# Fitting a minibinder to a Pedomonas phage head closure protein

The site on this phage head closure protein from Pedomonas poses a mixed chemical problem. Its strands present leucines and alanines alongside arginines and acidic residues, so a binder has to cover greasy surface without stranding polar groups.

Target sequence, possibly a single domain: MTGAEFLGRMRERVTFEAFTGLDDGLGGVTRGWRRVANGWAAIEMVAVKEETVAQQHARAIRYRLVARKPPGLNPGWRVRWRNRLLGITALADVDGRPELVLLQAREETVS

Starting binder: SEEEEEIEEVIELIREYVPYTPVDEEPKTVTVSLSSGSVYKVKLRRVKKGVLVIIFSKDDEVYRVLLEEEEQ

Predicted structure:
Amino acid sequence: MTGAEFLGRMRERVTFEAFTGLDDGLGGVTRGWRRVANGWAAIEMVAVKEETVAQQHARAIRYRLVARKPPGLNPGWRVRWRNRLLGITALADVDGRPELVLLQAREETVS
Amino acid sequence: SEEEEEIEEVIELIREYVPYTPVDEEPKTVTVSLSSGSVYKVKLRRVKKGVLVIIFSKDDEVYRVLLEEEEQ
């Protein structure tokens, strides 16, 4: 699938969220997720591998996403999609298409 | 090990990337950033049997693999 084919498949609405520290007023930092960008993505679910944990439906679900890269994107961000939260596990720039990013992500699991 | 698990994740991502990259025309370099904070530089080069993948951490080669292609 070429970069042009990826662009034609970017039909899923997503929100990028960054995990950032906020000043708590006591010299410390509280943590919170902040919506930093919206966009369109091509999303593909990767086959789920069985693990030893009990929550089968929530664990080991992996996704591949291709999207236009929001400024400042890093693997500490997450992606919100259809009431799902997808933690980024890896990202790579798409050579020849610097405006695009390839993401590997995993739905949040309960341990 | 953590490095071995990270290398597997890099390879998994690269396997899905290679079909969409025109490495036939020229070697490519892909930077892969992981949620752990690790950054890997991955060089891809067309060779006779498929695509050679060489993974670097901090400019040191840490892994290589040949992704062989199926017969046409």

The binder's first helix lies across the site, while its Ser33 and Ser35 form backbone hydrogen bonds with target Leu91 and Thr89. All structures and binding effects here are computed predictions, not measurements. Each variant is built on and compared with the template, meaning the best design so far.

## 1. E16S

E16S is expected to help, and becomes the template. The binder's helical Glu16 rests against target Arg64 without forming a salt bridge. Serine keeps that contact and adds a hydrogen bond, suggesting that a short polar group fits better here.

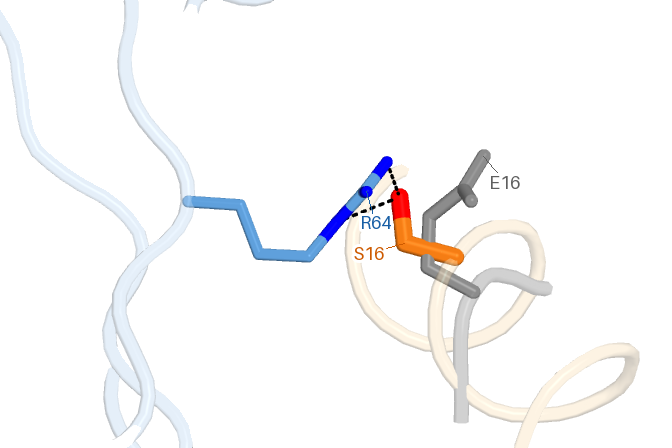
E16S beside target Arg64, with the old side chain gray, the new one orange and target residues blue. Throughout, dashed lines are the polar contacts of just the one model drawn; the text goes by what most predictions agree on, which may be fewer bonds.

## 2. S16D

S16D is expected to hurt, so serine stays. Aspartate replaces the hydrogen bond to target Arg64 with a salt bridge. Both acids now trail serine, perhaps because stripping water from a carboxylate costs more here than charge pairing repays.

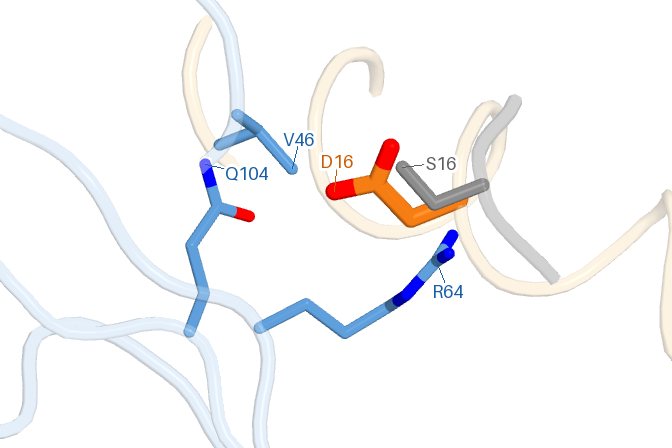
S16D with target Val46, Arg64 and Gln104.

## 3. E9N

The prediction for E9N is that it hurts. Binder Glu9, in the helix, hydrogen-bonds to target Thr89 and touches Ala90. Asparagine bonds to target Arg62 and Gln104 instead, while binder Thr21 and Lys28 lose their packing with target Asp95. The new bonds apparently do not compensate, and Glu9 remains.

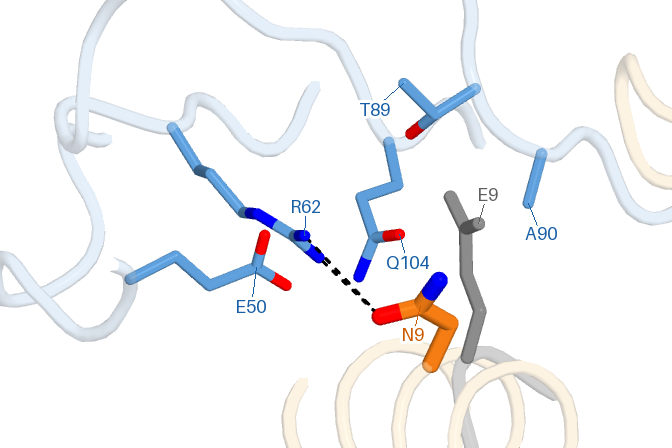
E9N with target Arg62, Thr89, Ala90 and Gln104.

## 4. E9K

E9K is also expected to hurt and is dropped. It replaces the binder's link to target Thr89 with a positive side chain near target Arg62. Repulsion is plausible, but the modelled complex is too uncertain to confirm it.

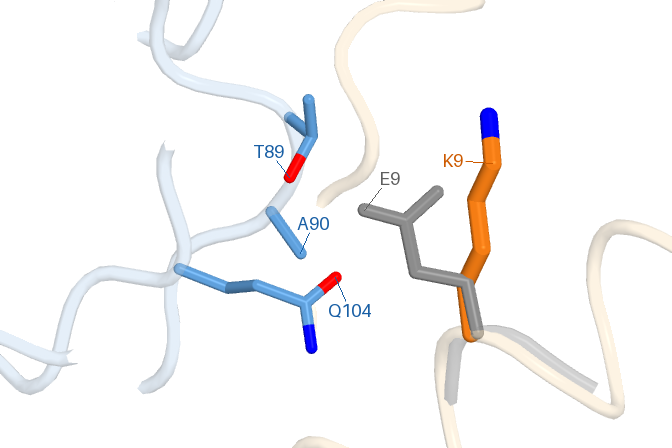
E9K with target Thr89, Ala90 and Gln104.

## 5. T31S

T31S is expected to make little difference, so the template stands. On the binder's first strand, either residue only grazes target Leu91, Ala92 and Asp93, so the lost methyl group probably does little at the interface.

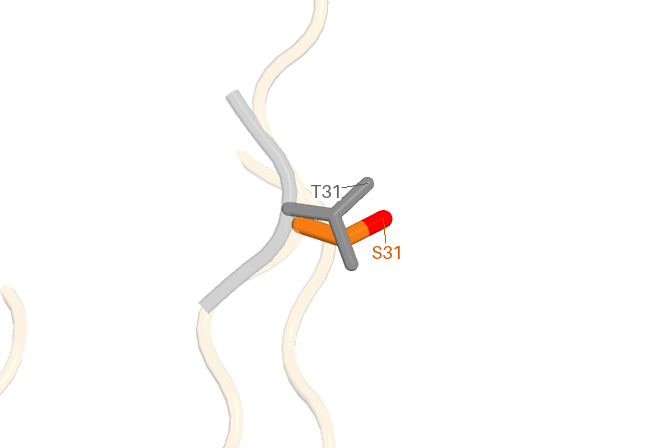
T31S, with no target residue close enough to draw.

## 6. I14M and P19Y

Together, I14M and P19Y are expected to help, and both enter the template. Binder position 14 has no lasting target contact with either residue. Further along the helix, Pro19's backbone bond to target Met1 gives way to a tyrosine that touches and hydrogen-bonds to target Glu44. Binder Ser16 also reaches target Leu102, and binder Tyr20 reaches Val66. Neither change is tested alone, so the credit cannot be divided.

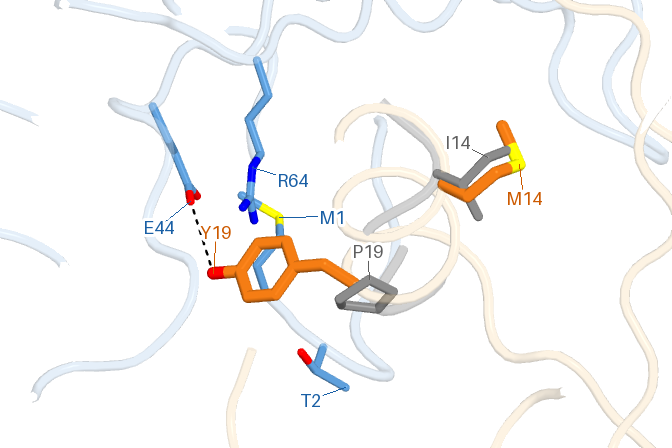
P19Y and I14M with target Met1, Thr2, Glu44 and Arg64, the old binder overlaid on the new pose.

## 7. L13F

L13F is expected to help and is carried forward. The binder's helical Leu13 covers target Ala90, Leu91 and Leu102. Phenylalanine keeps these and extends to Ala92, Leu103 and Gln104, so its broad ring seems to cover this largely nonpolar patch more fully. Binder Tyr17 also gains a hydrogen bond to the backbone of target Asp93.

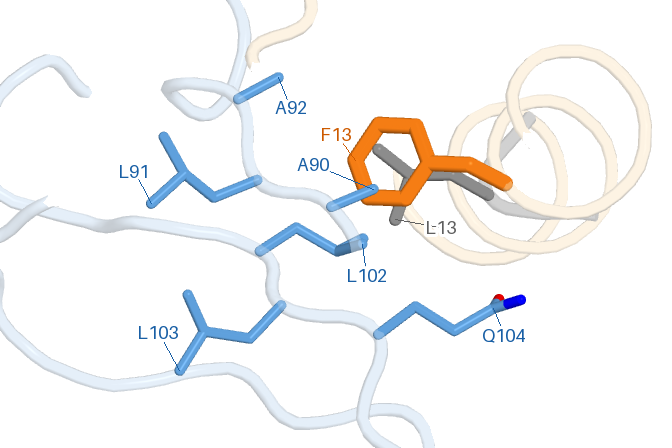
L13F against target Ala90 through Ala92 and Leu102 through Gln104.

## 8. Y17R

Y17R is expected to hurt badly, and tyrosine is kept. From the helix, binder Tyr17 sits against target Ala92 and hydrogen-bonds to the backbone of Asp93 and Asp95. Arginine merely contacts target Leu102, and binder Glu9 loses its links to target Arg62 and Thr89. A rigid ring probably positions a polar group in a way that a flexible cation cannot, despite the nearby aspartates.

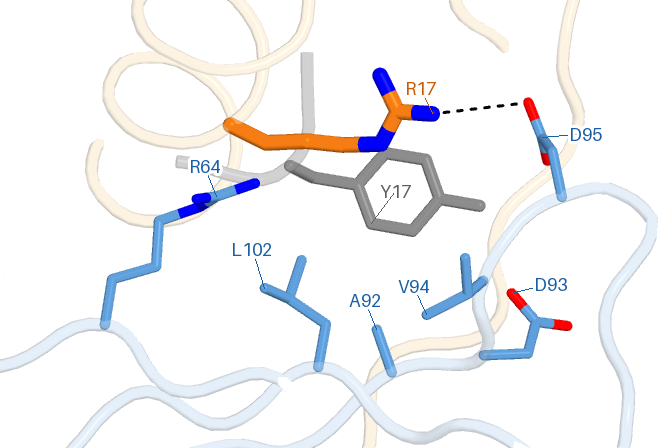
Y17R with target Ala92, Asp93, Asp95 and Leu102.

## 9. S16M and Y20L

Combining S16M with Y20L is expected to hurt, and neither is retained. Methionine adds packing but gives up binder Ser16's hydrogen bonds to target Arg64 and Gln104. In the helix's next turn, leucine keeps Tyr20's contacts with target Phe6 and Leu102 but loses Arg64, Val66 and the hydrogen bond to Glu44. Either change could be responsible.

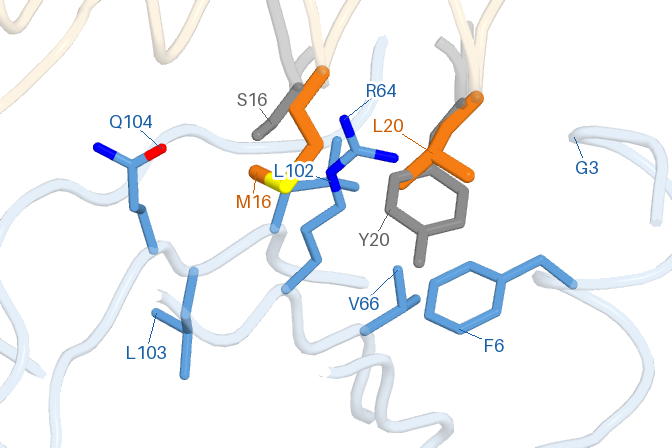
S16M and Y20L with target Phe6, Arg64, Leu102 and Gln104.

## 10. E9N

On the current template, E9N is expected to hurt severely and is discarded. Binder Glu9 now forms a salt bridge with target Arg62 as well as its bond to Thr89. Asparagine loses both and only brushes target Gln104, which may explain why the penalty is larger than before.

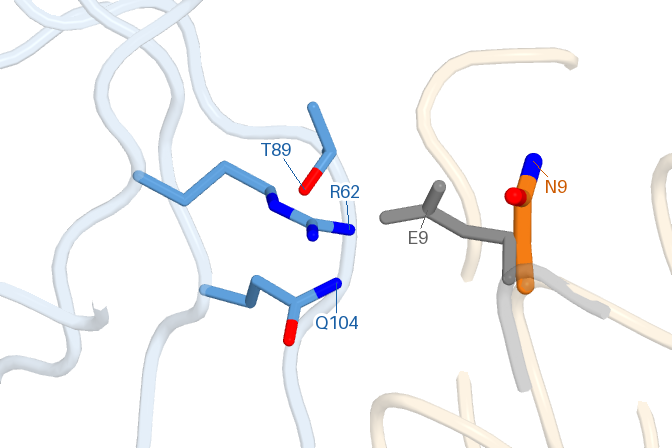
E9N with target Arg62, Thr89 and Gln104.

## 11. P22F

P22F is expected to hurt greatly, so proline stays. Binder Pro22, in the loop after the helix, hardly meets target Met1, and phenylalanine finds no stable partner. Yet binder Glu9 loses its salt bridge and Tyr17 its bond to target Asp93. Proline's rigidity may help hold the helix in position.

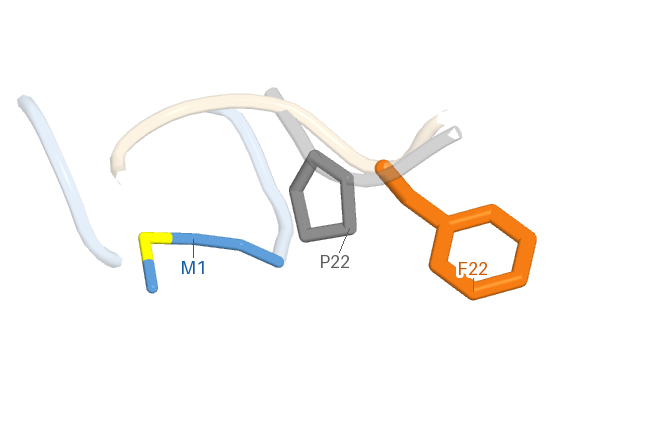
P22F near target Met1.

## 12. E9Q

With E9Q, the change is expected to hurt, leaving the template as it is. Glutamine hydrogen-bonds to the backbone of target Thr89 but cannot form the salt bridge with Arg62. Binder Ser16 also loses its bond to target Gln104. Matching glutamate's length is apparently not enough.

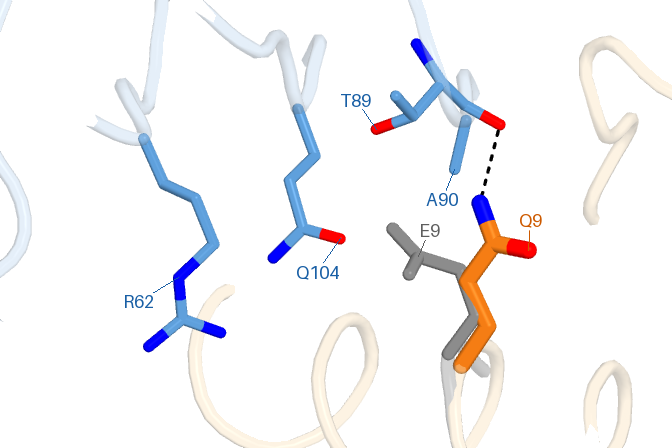
E9Q with target Arg62, Thr89, Ala90 and Gln104.

## 13. P22L and S33P

P22L with S33P is expected to hurt heavily, and both are dropped. Leucine in the binder's loop makes no lasting contact. Proline at strand position 33 still touches target Pro75 and Leu91 but, lacking an amide hydrogen, loses the backbone bond to Leu91. Disrupted strand pairing is a plausible cause, though losing Pro22 could matter as much.

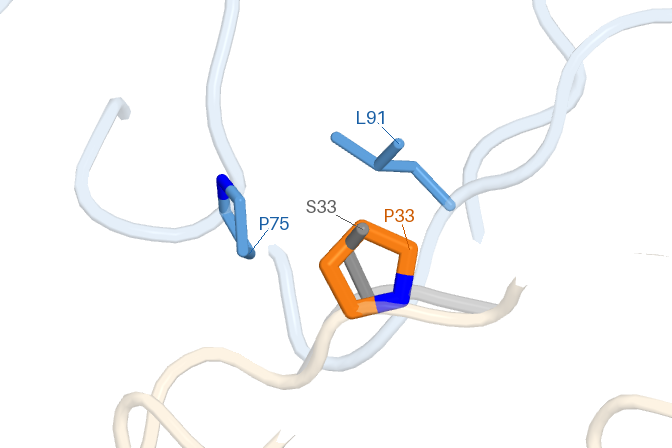
S33P with target Pro75 and Leu91.

## 14. E9R and F13Y

The pair E9R and F13Y is expected to hurt a great deal and is not kept. Arginine brings like charge toward target Arg62, and tyrosine adds a hydroxyl to the ring lying on target Ala90 and Leu102. Either could be costly, but the model gives no reliable binding arrangement to inspect.

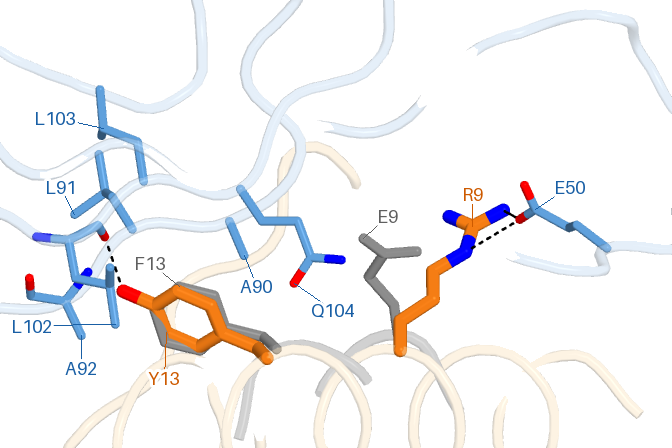
E9R and F13Y with target Ala90, Leu91, Leu102 and Gln104.

## 15. Y20I

Y20I is expected to help, making it the template. Isoleucine gives up the tyrosine's contacts with target Glu44, Arg64 and Val66, keeps Phe6 and Leu102, and adds Leu7 and Val94. A compact branched side chain seems to suit this greasy cluster. Binder Tyr19 also settles against target Thr2 and Gly3 and hydrogen-bonds to the backbone of Met1.

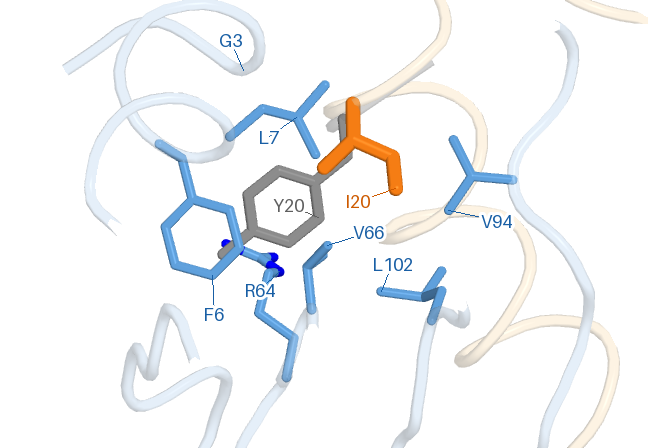
Y20I among target Phe6, Leu7, Val94 and Leu102.

## 16. E12K

E12K is expected to be roughly neutral and is not adopted. In this template, the binder's helical Glu12 only skims target Arg62 and Gln104. Lysine lies against Arg62 despite their like charges, perhaps because its tip can stay in water.

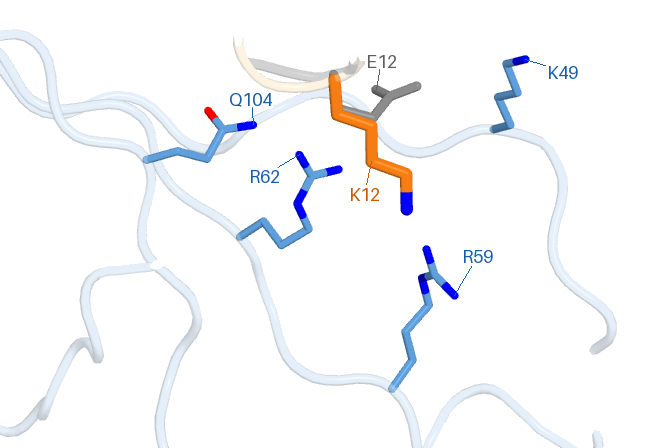
E12K with target Lys49, Arg59, Arg62 and Gln104.

## 17. E9T

E9T is expected neither to help nor to hurt appreciably, so Glu9 stays. Threonine loses the links to target Arg62 and Thr89 and makes no consistent contact of its own. The contacts do not explain why it is tolerated when asparagine and glutamine are not, but the salt bridge appears dispensable.

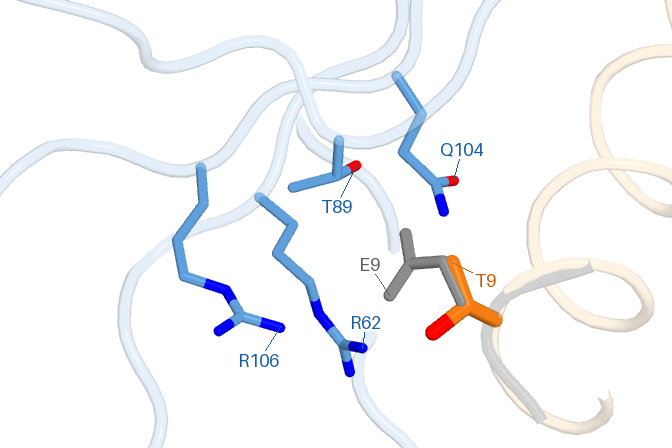
E9T with target Arg62, Thr89, Gln104 and Arg106.

## 18. Y19H and I20T

Y19H together with I20T is expected to hurt, and the template is unchanged. Histidine hydrogen-bonds to target Arg64 but loses the tyrosine's contacts with Met1, Thr2, Gly3, Phe6 and Glu44. The more polar threonine keeps target Phe6 and Leu102 while losing Leu7 and Val94. Both cover less of the target, and their effects cannot be separated.

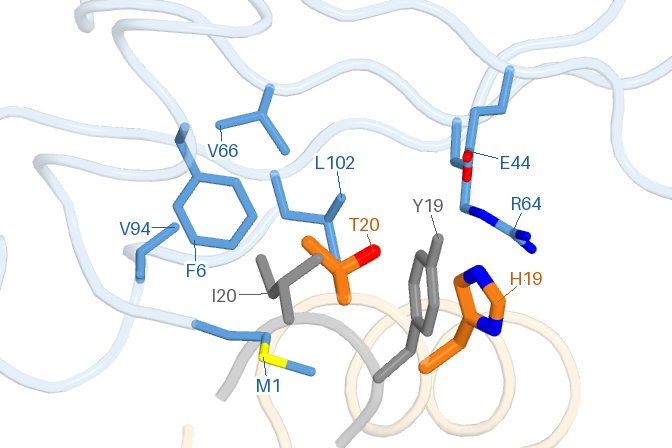
Y19H and I20T with target Met1, Phe6, Glu44, Arg64 and Val94.

## 19. F13T and S33I

F13T plus S33I is expected to have little net effect, and neither is taken up. Threonine retains only target Ala90 and Gln104 from the ring's patch. Isoleucine preserves the binder strand's contact with target Pro75 and its backbone bond to Leu91. Better burial there, or binder Ser16's new contact with target Leu102, might offset the missing ring, but this is untested.

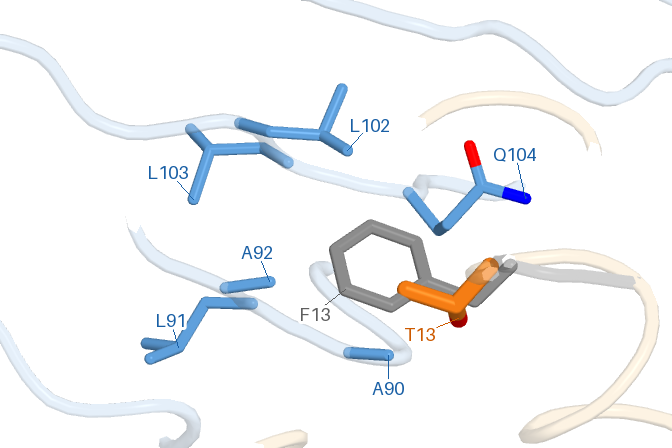
F13T with target Ala90, Leu91, Leu102 and Gln104.

## The best design and what this target wants

The best design is variant 15, carrying L13F, I14M, E16S, P19Y and Y20I. It is predicted to bind far better than the starting design, with a confidently modelled interface.

Final sequence: SEEEEEIEEVIEFMRSYVYITPVDEEPKTVTVSLSSGSVYKVKLRRVKKGVLVIIFSKDDEVYRVLLEEEEQ

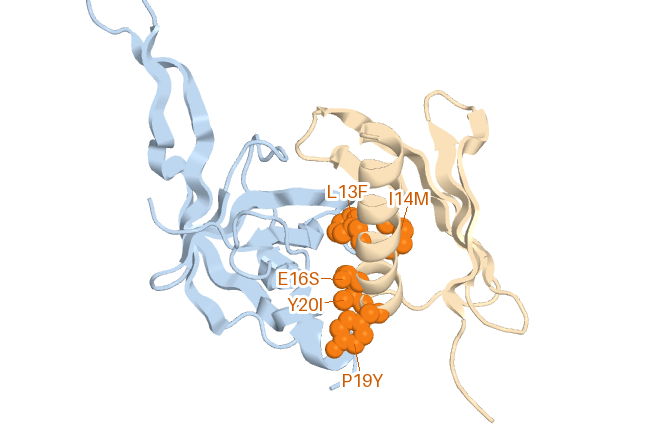
The final complex, with the target pale blue, the binder pale orange and side chains that differ from the start as orange spheres.

The predictions favor a helix with nonpolar side chains at binder positions 13 and 20: phenylalanine over target Ala90 and Leu102, and isoleucine against target Phe6, Leu7 and Val94. Phe13 may be replaceable when position 33 changes too. Around these, they favor small, neutral Ser16 beside target Arg64, and Tyr17 bonding to the backbone of target Asp93 and Asp95. Binder Tyr19 links the target's N-terminus to Glu44, although its own contribution is never isolated.

At binder position 9, glutamate pairs with target Arg62 and Thr89, and only threonine does about as well. The binder's Ser33 and Ser35 add backbone bonds to target Leu91 and Thr89, while positions 12 and 31 tolerate the changes tried.

The predictions argue against amides or positive charge at binder position 9, acids at 16, arginine at 17, replacing Pro22 and, less certainly, proline at 33. A new salt bridge alone is no assurance of better predicted binding.